Design review: an antibody Fv against a DUF2470 domain-containing protein

The target is a DUF2470 domain-containing protein, and the sequence shown may be one domain of it.
Target sequence: MSGHRPDPGGPAIRSRNSRTSIPTTAEASAWAEVLVRRRLLHATVLAPSGQWLVQTSSQAPVRVLDGPADMVDLAADIQHHTRTTRTRTR
Starting antibody Fv, heavy and light variable domains: VH: EVQLQESGAELMKPGASVKISCKATGYEIYPRSIEWIKQRPGHSLEWIGEIDIEDGDTYYNEKVKGKVTFTADASSNTAYMQLSSLTSEDSAVYYCARGLNTLRYWGQGTTLTVSS VL: DIELTQSPATLSVTPGDSVSLSCRASQSVDYRLHWYQQKSHESPRLLIKYAELRVSGIPSRFSGSGSGTDFTLSINSVETEDFGVYFCQQNLQDTLTFGGGTKLDIK

Predicted structure:
Amino acid sequence: MSGHRPDPGGPAIRSRNSRTSIPTTAEASAWAEVLVRRRLLHATVLAPSGQWLVQTSSQAPVRVLDGPADMVDLAADIQHHTRTTRTRTR
Amino acid sequence: EVQLQESGAELMKPGASVKISCKATGYEIYPRSIEWIKQRPGHSLEWIGEIDIEDGDTYYNEKVKGKVTFTADASSNTAYMQLSSLTSEDSAVYYCARGLNTLRYWGQGTTLTVSS
Amino acid sequence: DIELTQSPATLSVTPGDSVSLSCRASQSVDYRLHWYQQKSHESPRLLIKYAELRVSGIPSRFSGSGSGTDFTLSINSVETEDFGVYFCQQNLQDTLTFGGGTKLDIK
């Protein structure tokens, strides 16, 4: 067990989303589809307001994401968690 | 709803140490680190650092190296910040905050007064 | 560290005025610039994230714009509840930094 984060390529606060323009709805929808297909999220729905309704499991509360950048950052966090969990269990 | 509850105000003498707590309750989708922020009277907000309650990972602002130590208790979902060798420069309100890559949820603040 | 310079330091207005608050970064923060409101004796409140995305529950009179180094928070028709201090904050780097704040005062 390590009490430090790897800095190079780690999905810490800023490295996983170093890009110059705000993500689009199309990019966020692509990530939402991938996460549901890979069963890393239970469900996502893009509301008419442009918000995303997200549920991590069938029993988890629905959470509201305000826009595309939130979805992309969530995807980055899930990928970091998945990689960390796989590393520990391997 | 995510809520962050901090420990109460502290009145301390120079040279002492103090430990401030931040208890997180409520559901957060993939919750990340608890962030600690300092605000001296009449000054802006100053980021102190962060701790991940689940794995204990920490990252400190270089300016506070040696002054601050973060710990956490995952079973109680509580983060702690210890300040050592207190001086009047440590008198401030200390906030904990959390959110998905932004500071969406804030504790109520802990006022620390260090006086001779 | 990335420095954030907010201007003006204080802005005195009458309710109903429309205002713009500036935040300039010492180097590009892309779109990772966020705005907070802090009223007297309260914790900061997130208003706008990622330069332009209004947080759910924040009134539509608040809007954000900009990218890179120059950012603006706009308040269309200031209400009495809007007086307080506004901070910008970046999280492009691991070390988070805040601007010095703009105090919005009643004239």
The structures and the verdicts on binding below all come from computation; none of them was measured in an assay. Residues are numbered sequentially along each chain.

The first mutant carried four changes: glutamate in place of heavy-chain Asp52, glutamate in place of heavy-chain Asp55, serine in place of light-chain Arg32, and isoleucine in place of light-chain Leu96. In the starting design, Arg32 formed a salt bridge with the target's Asp73, while the other three had no steady contact with the target. The combination was predicted to be deleterious, so the starting design remained the incumbent. The model placed none of the new side chains dependably. Serine is uncharged and cannot replace the salt bridge, which may have contributed, but the four changes were not separated.

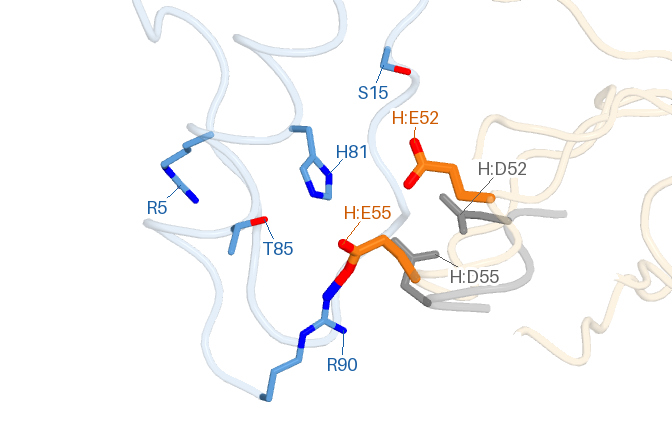
Heavy-chain Asp52 and Asp55 (gray) and the glutamates that replaced them (orange), with target residues Arg5, Ser15, His81, Thr85 and Arg90 in blue. These views use one predicted model apiece and draw its polar contacts as dashes; the description keeps to bonds found in a majority of the models.

The next mutant had a single change, arginine in place of light-chain Tyr31. The tyrosine, in the first light-chain CDR, lay against the target's Arg19, Ser21, Ile22 and Pro23. This mutant was predicted to bind far worse, and the incumbent stood. No reliable placement was available for the new arginine. The likely problem is that the change removed an aromatic ring from a partly nonpolar patch and put a positive charge near Arg19, which is also positive.

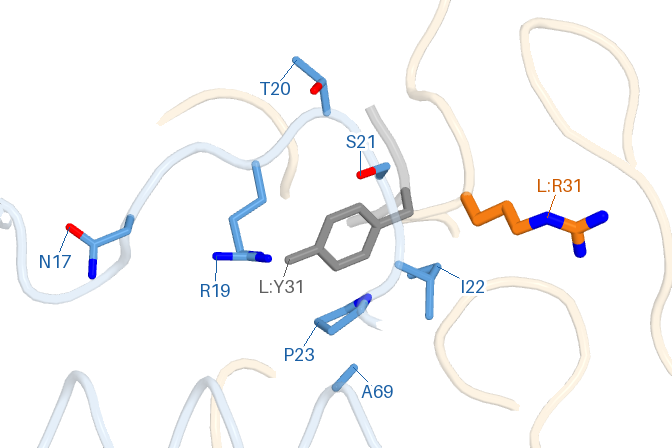
Arginine in place of light-chain Tyr31, near target residues Asn17, Arg19, Thr20, Ser21, Ile22, Pro23 and Ala69.

In the first heavy-chain CDR, the next mutant had valine in place of heavy-chain Tyr30. The tyrosine rested on the target's Ile78 and His81. The change was predicted to be neutral and was not carried forward. The valine touched the same two residues, although the binder's pose shifted somewhat. Valine is smaller but still nonpolar, which probably suited it to Ile78.

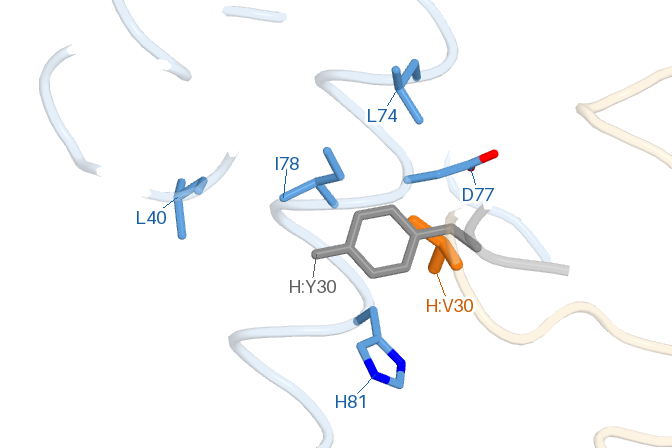
Valine in place of heavy-chain Tyr30, with target residues Leu40, Leu74, Asp77, Ile78 and His81.

Another single change put arginine in place of heavy-chain Asp57, in the second heavy-chain CDR. The aspartate had only marginal contact with the target's Ser2 and Arg5. Even with its charge reversed, the mutant was predicted to bind about as well as the incumbent, which was kept. The arginine reached toward His80 and Thr84 instead, again only lightly, and the pose shifted. A side chain at the margin both before and after probably had little influence.

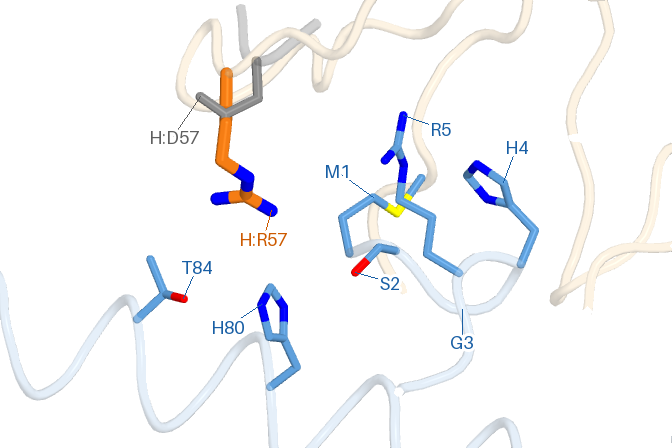
Arginine in place of heavy-chain Asp57, with target residues Met1, Ser2, Gly3, His4, Arg5, His80 and Thr84.

Four changes were then made together: asparagine in place of heavy-chain Tyr30, methionine in place of heavy-chain Leu100, leucine in place of light-chain Tyr31, and asparagine in place of light-chain Tyr50. Tyr30 and Tyr31 had the contacts already described. Leu100 sat against the target's Asp70 and Leu74, and Tyr50 touched Ala69, Asp70 and Asp73, with a hydrogen bond to Asp73. This mutant was predicted to be strongly deleterious, and the incumbent was retained. Its side chains could not be placed with confidence. Three aromatic rings were lost at once, a plausible cause, but the combination cannot show which loss mattered most.

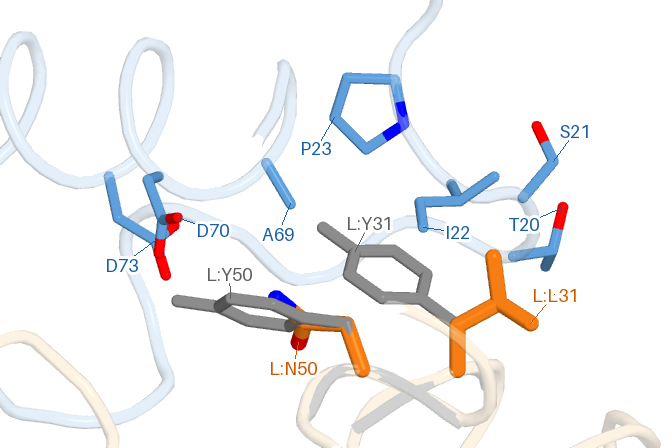
Leucine in place of light-chain Tyr31 and asparagine in place of light-chain Tyr50, laid onto the earlier design's pose, with target residues Thr20, Ser21, Ile22, Pro23, Ala69, Asp70 and Asp73.

One of those changes was also made alone: methionine in place of heavy-chain Leu100, in the third heavy-chain CDR. The outcome was predicted to be neutral, and leucine stayed in the incumbent. Methionine kept the contacts with the target's Asp70 and Leu74 and added one with Leu65. Elsewhere, light-chain Asp30 gained a hydrogen bond to Ser18, while heavy-chain Tyr27 lost its packing against Arg63. Both side chains are nonpolar and similar in size, which fits the small effect.

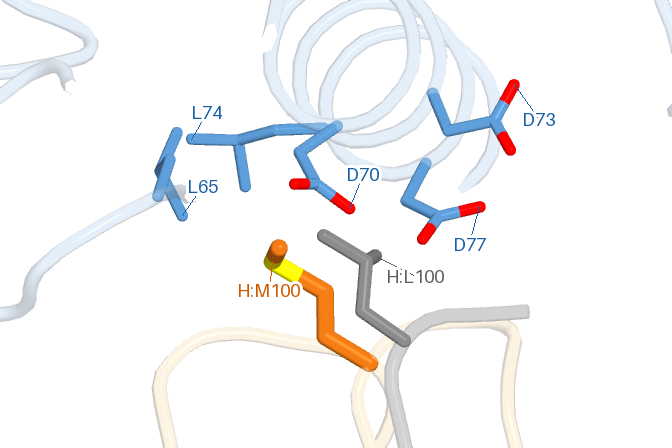
Methionine in place of heavy-chain Leu100, with target residues Leu65, Asp70, Asp73, Leu74 and Asp77.

A further mutant combined leucine in place of heavy-chain Ile29, serine in place of heavy-chain Gly56, aspartate in place of light-chain Arg32, and phenylalanine in place of light-chain Leu53. Ile29 lay against the target's Val54, Thr56, Arg63 and Leu74; Gly56 had no steady contact; Arg32 formed its salt bridge with Asp73; and Leu53 touched Asp66 and Gly67. Together these changes were predicted to be strongly deleterious, and none was kept. The new contacts could not be resolved. Aspartate would swap an attraction to Asp73 for a repulsion between like charges, a possible contributor that was not tested by itself.

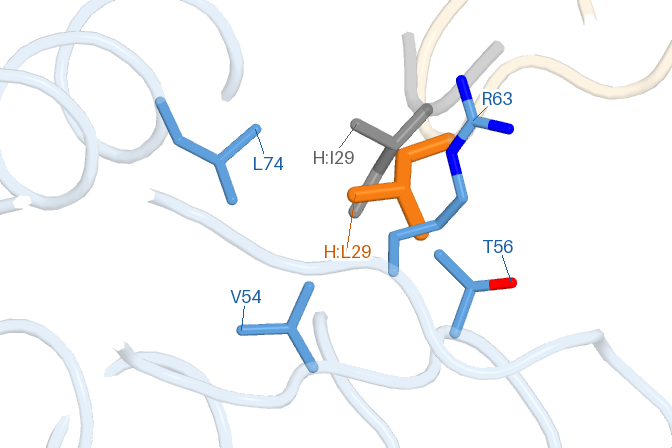
Leucine in place of heavy-chain Ile29, with target residues Val54, Thr56, Arg63 and Leu74.

The next set comprised methionine in place of heavy-chain Tyr27, threonine in place of heavy-chain Glu50, arginine in place of heavy-chain Gly56, and isoleucine in place of light-chain Ser56. Tyr27 made a hydrogen bond to the target's Thr56 and a backbone hydrogen bond to Arg63, and it also touched Ala60, Pro61 and Arg63. Glu50 grazed Arg5, Gly56 had no steady contact, and the backbone of Ser56 hydrogen-bonded to Asp66. The mutant was predicted to bind worse, leaving the incumbent in place. Met27 kept only Pro61, and Ile56 touched Gln51 instead of bonding to Asp66; neither Thr50 nor Arg56 found a steady partner. Heavy-chain Asn101 gained a hydrogen bond to Asp73, but heavy-chain Ile29 lost Arg63 and light-chain Glu52 lost Ile22. Methionine lacks tyrosine's hydroxyl and ring, which may explain part of the loss.

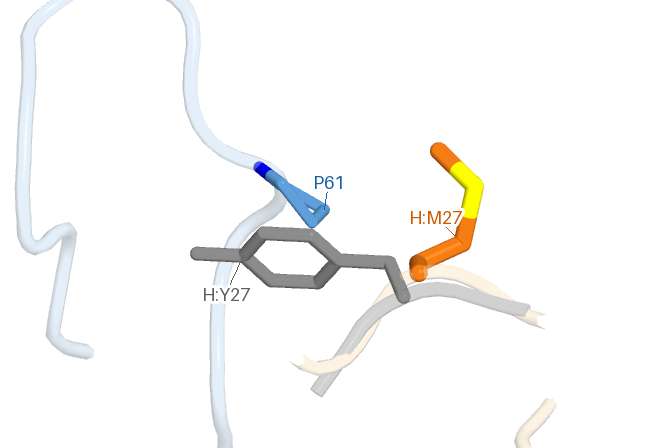
Methionine in place of heavy-chain Tyr27, with the old binder laid onto the new pose and target residue Pro61 shown.

A single change followed in the first light-chain CDR: asparagine in place of light-chain Asp30, which touched the target's Arg19. It was predicted to be beneficial, and this mutant became the incumbent. The Asn30 side chain made a hydrogen bond to the backbone of Arg19 and touched both Arg19 and Thr20. The pose also shifted, and heavy-chain Glu50 gained a salt bridge with Arg14. The gain probably came in part from the neutral, polar side chain's new hydrogen bond, though the shift may have helped.

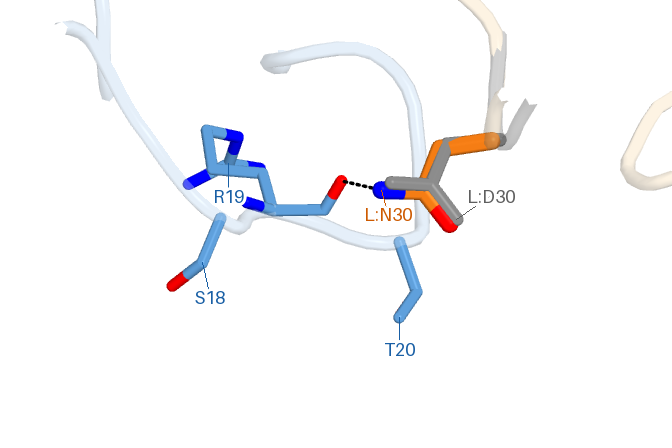
Asparagine in place of light-chain Asp30, with target residues Ser18, Arg19 and Thr20.

Working from the Asn30 design, another mutant carried four light-chain changes: aspartate in place of Tyr31, histidine in place of Arg32, glutamine in place of Leu92, and glutamate in place of Leu96. Tyr31 still lay against the target's Arg19, Ser21, Ile22 and Pro23, and Arg32 still paired with Asp73. Leu92 made slight contact with Arg14 and Asn17, and Leu96 with Arg14. The set was predicted to be strongly deleterious, and the incumbent was unchanged. No trustworthy contacts could be read for the new residues. Losing the ring at position 31 is a reasonable suspect, but the other changes cannot be excluded.

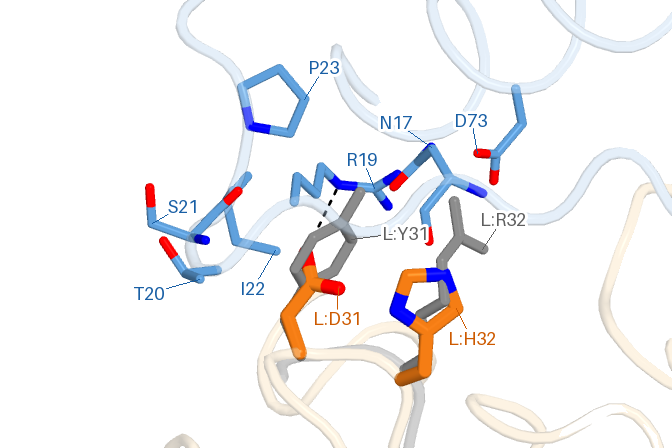
Aspartate in place of light-chain Tyr31 and histidine in place of light-chain Arg32, with target residues Asn17, Arg19, Thr20, Ser21, Ile22, Pro23 and Asp73.

Leucine in place of light-chain Tyr50 was examined alone. The tyrosine touched the target's Ala69, Asp70 and Asp73 and hydrogen-bonded to Asp73. The change was predicted to be deleterious and was dropped. Leu50 made only faint contact with Ile22, Ala69 and Asp70. Other contacts moved too: light-chain Tyr31 gained Thr20, but heavy-chain Arg32 lost a salt bridge with Asp77, light-chain Glu52 lost Ile22, light-chain Leu53 lost Gly67, and light-chain Arg32 came near the like-charged Arg16. Leucine cannot form a side-chain hydrogen bond to Asp73, which likely accounts for some of the decline.

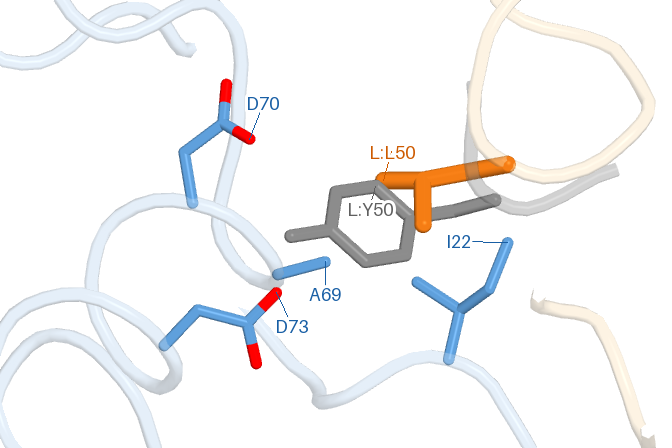
Leucine in place of light-chain Tyr50, with target residues Ile22, Ala69, Asp70 and Asp73.

In the second heavy-chain CDR, aspartate took the place of heavy-chain Tyr59, which at this stage had no steady contact with the target. The mutant was predicted to be neutral, and the tyrosine stayed. Asp59 found no steady contact either. Heavy-chain Asn101 gained a hydrogen bond to Asp73, while the salt bridge from heavy-chain Glu50 to Arg14 and the packing of light-chain Asp94 on Arg14 were lost. With no direct contact to lose at position 59, a small effect is unsurprising.

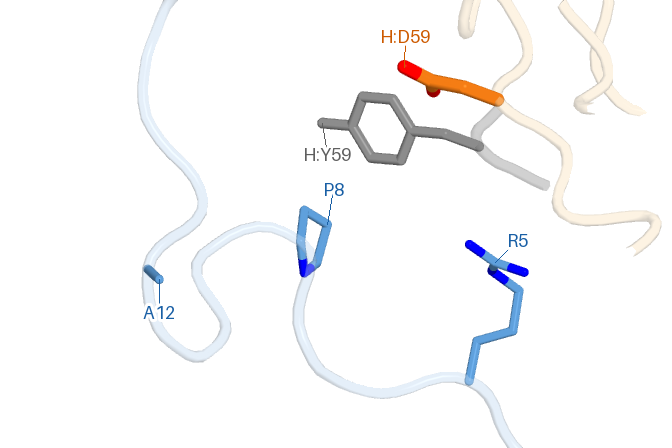
Aspartate in place of heavy-chain Tyr59, with target residues Arg5, Pro8 and Ala12.

Four changes were next combined: tyrosine in place of heavy-chain Ser33, glutamine in place of heavy-chain Glu50, tyrosine in place of light-chain Asp94, and glutamine in place of light-chain Leu96. Ser33 had no steady contact. Glu50 formed a salt bridge with the target's Arg14, Asp94 touched Ile13 and Arg14 and hydrogen-bonded to the backbone of Arg14, and Leu96 grazed Arg14. The mutant was predicted to bind better, and all four changes entered the incumbent alongside Asn30. Tyr33 hydrogen-bonded to the backbone of Gly10 and to His81, and touched both residues. Gln50 and Tyr94 each met Pro11, while Gln96 still only grazed Arg14. Heavy-chain Tyr59 now reached Gly10 and Pro11, although heavy-chain Arg32 lost its salt bridge with Asp77. The new aromatic contacts around Gly10 and Pro11 may have outweighed the lost charge pairs, but the credit cannot be divided among the four changes.

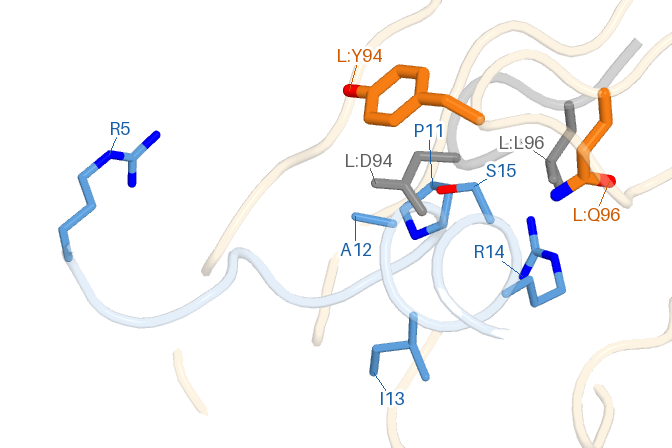
Tyrosine in place of light-chain Asp94 and glutamine in place of light-chain Leu96, with target residues Arg5, Pro11, Ala12, Ile13, Arg14 and Ser15.

The next mutant had alanine in place of light-chain Tyr31. The tyrosine still covered the target's Arg19, Ser21, Ile22 and Pro23. This mutant was predicted to bind far worse, and the incumbent held. Ala31 only brushed Thr20 and Ile22. Heavy-chain Gln50 gained a hydrogen bond to Arg14, while heavy-chain Tyr59 lost Gly10. Alanine is too small to replace the ring's contacts, the most likely reason for the large drop.

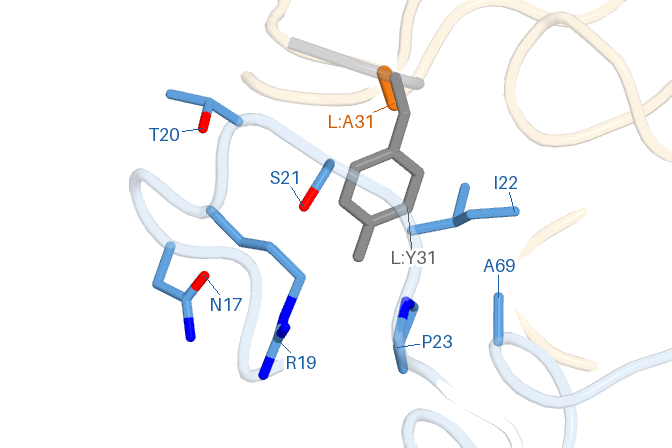
Alanine in place of light-chain Tyr31, with target residues Asn17, Arg19, Thr20, Ser21, Ile22, Pro23 and Ala69.

Threonine in place of light-chain Glu52 was also tried, in the second light-chain CDR. The glutamate lay against the target's Ile22. The change was predicted to be neutral and was not adopted. Thr52 touched Ile22 only lightly. The original contact involved a single target residue, so weakening it probably cost little.

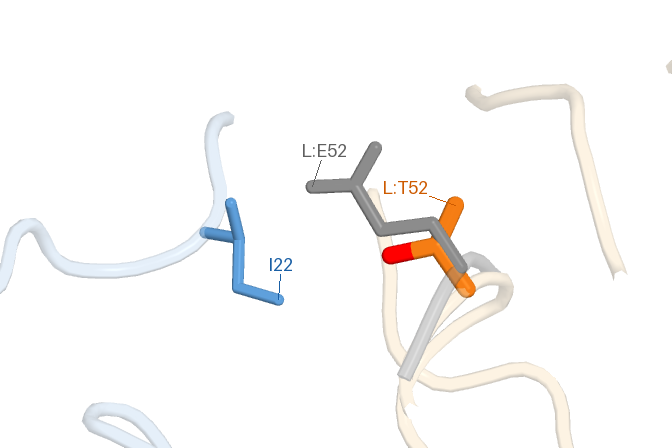
Threonine in place of light-chain Glu52, with target residue Ile22.

The best design overall was therefore the incumbent with tyrosine at heavy-chain position 33, glutamine at heavy-chain position 50, asparagine at light-chain position 30, tyrosine at light-chain position 94 and glutamine at light-chain position 96. It was predicted to bind far better than the starting design, though confidence in its modelled interface was only moderate.
Final design, heavy and light variable domains: VH: EVQLQESGAELMKPGASVKISCKATGYEIYPRYIEWIKQRPGHSLEWIGQIDIEDGDTYYNEKVKGKVTFTADASSNTAYMQLSSLTSEDSAVYYCARGLNTLRYWGQGTTLTVSS VL: DIELTQSPATLSVTPGDSVSLSCRASQSVNYRLHWYQQKSHESPRLLIKYAELRVSGIPSRFSGSGSGTDFTLSINSVETEDFGVYFCQQNLQYTQTFGGGTKLDIK

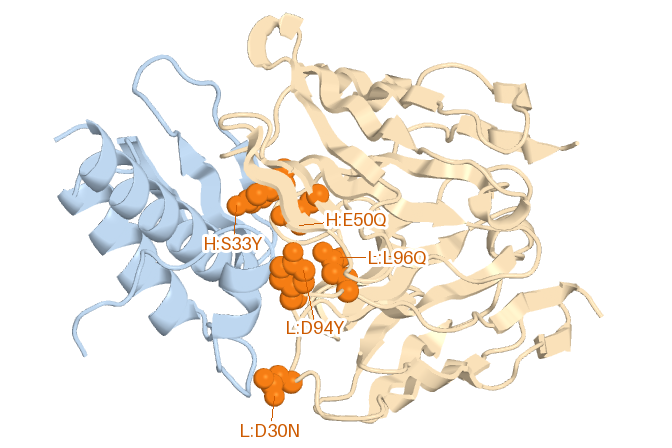
The whole final complex, with the target in pale blue, the binder in pale orange, and the side chains that differ from the starting design as orange spheres.

For this target, the predictions most clearly favored keeping tyrosine at light-chain position 31, against Arg19, Ser21, Ile22 and Pro23. Arginine and alanine were each predicted to be far worse there as single changes, and leucine and aspartate appeared only in combinations that also fared badly. Light-chain position 50 favored tyrosine, which can both touch Ala69 and hydrogen-bond to Asp73; leucine alone was predicted to be worse. At light-chain position 30, neutral, polar asparagine was favored over aspartate beside Arg19.

The region around Gly10 and Pro11 appeared to welcome tyrosines from heavy-chain positions 33 and 59 and light-chain position 94, with glutamine at heavy-chain position 50, but this rests on a combined mutant. The neutral result for aspartate at heavy-chain position 59 came before that tyrosine touched the target, so it should not be read as freedom to change it now. The target's acidic stretch, Asp66, Asp70 and Asp73, faced light-chain Lys49 and Arg32. Keeping those positive charges is sensible, although Lys49 was never changed and Arg32 was replaced only alongside other residues.

There was more latitude elsewhere. Heavy-chain position 30 accepted valine, heavy-chain position 100 accepted methionine, and light-chain position 52 accepted threonine, all without predicted gain. Heavy-chain position 57 tolerated a charge reversal. The main things to avoid are shrinking or charging light-chain position 31, giving up the tyrosine at light-chain position 50, and changing several contact residues at once, which hides the cause of any loss.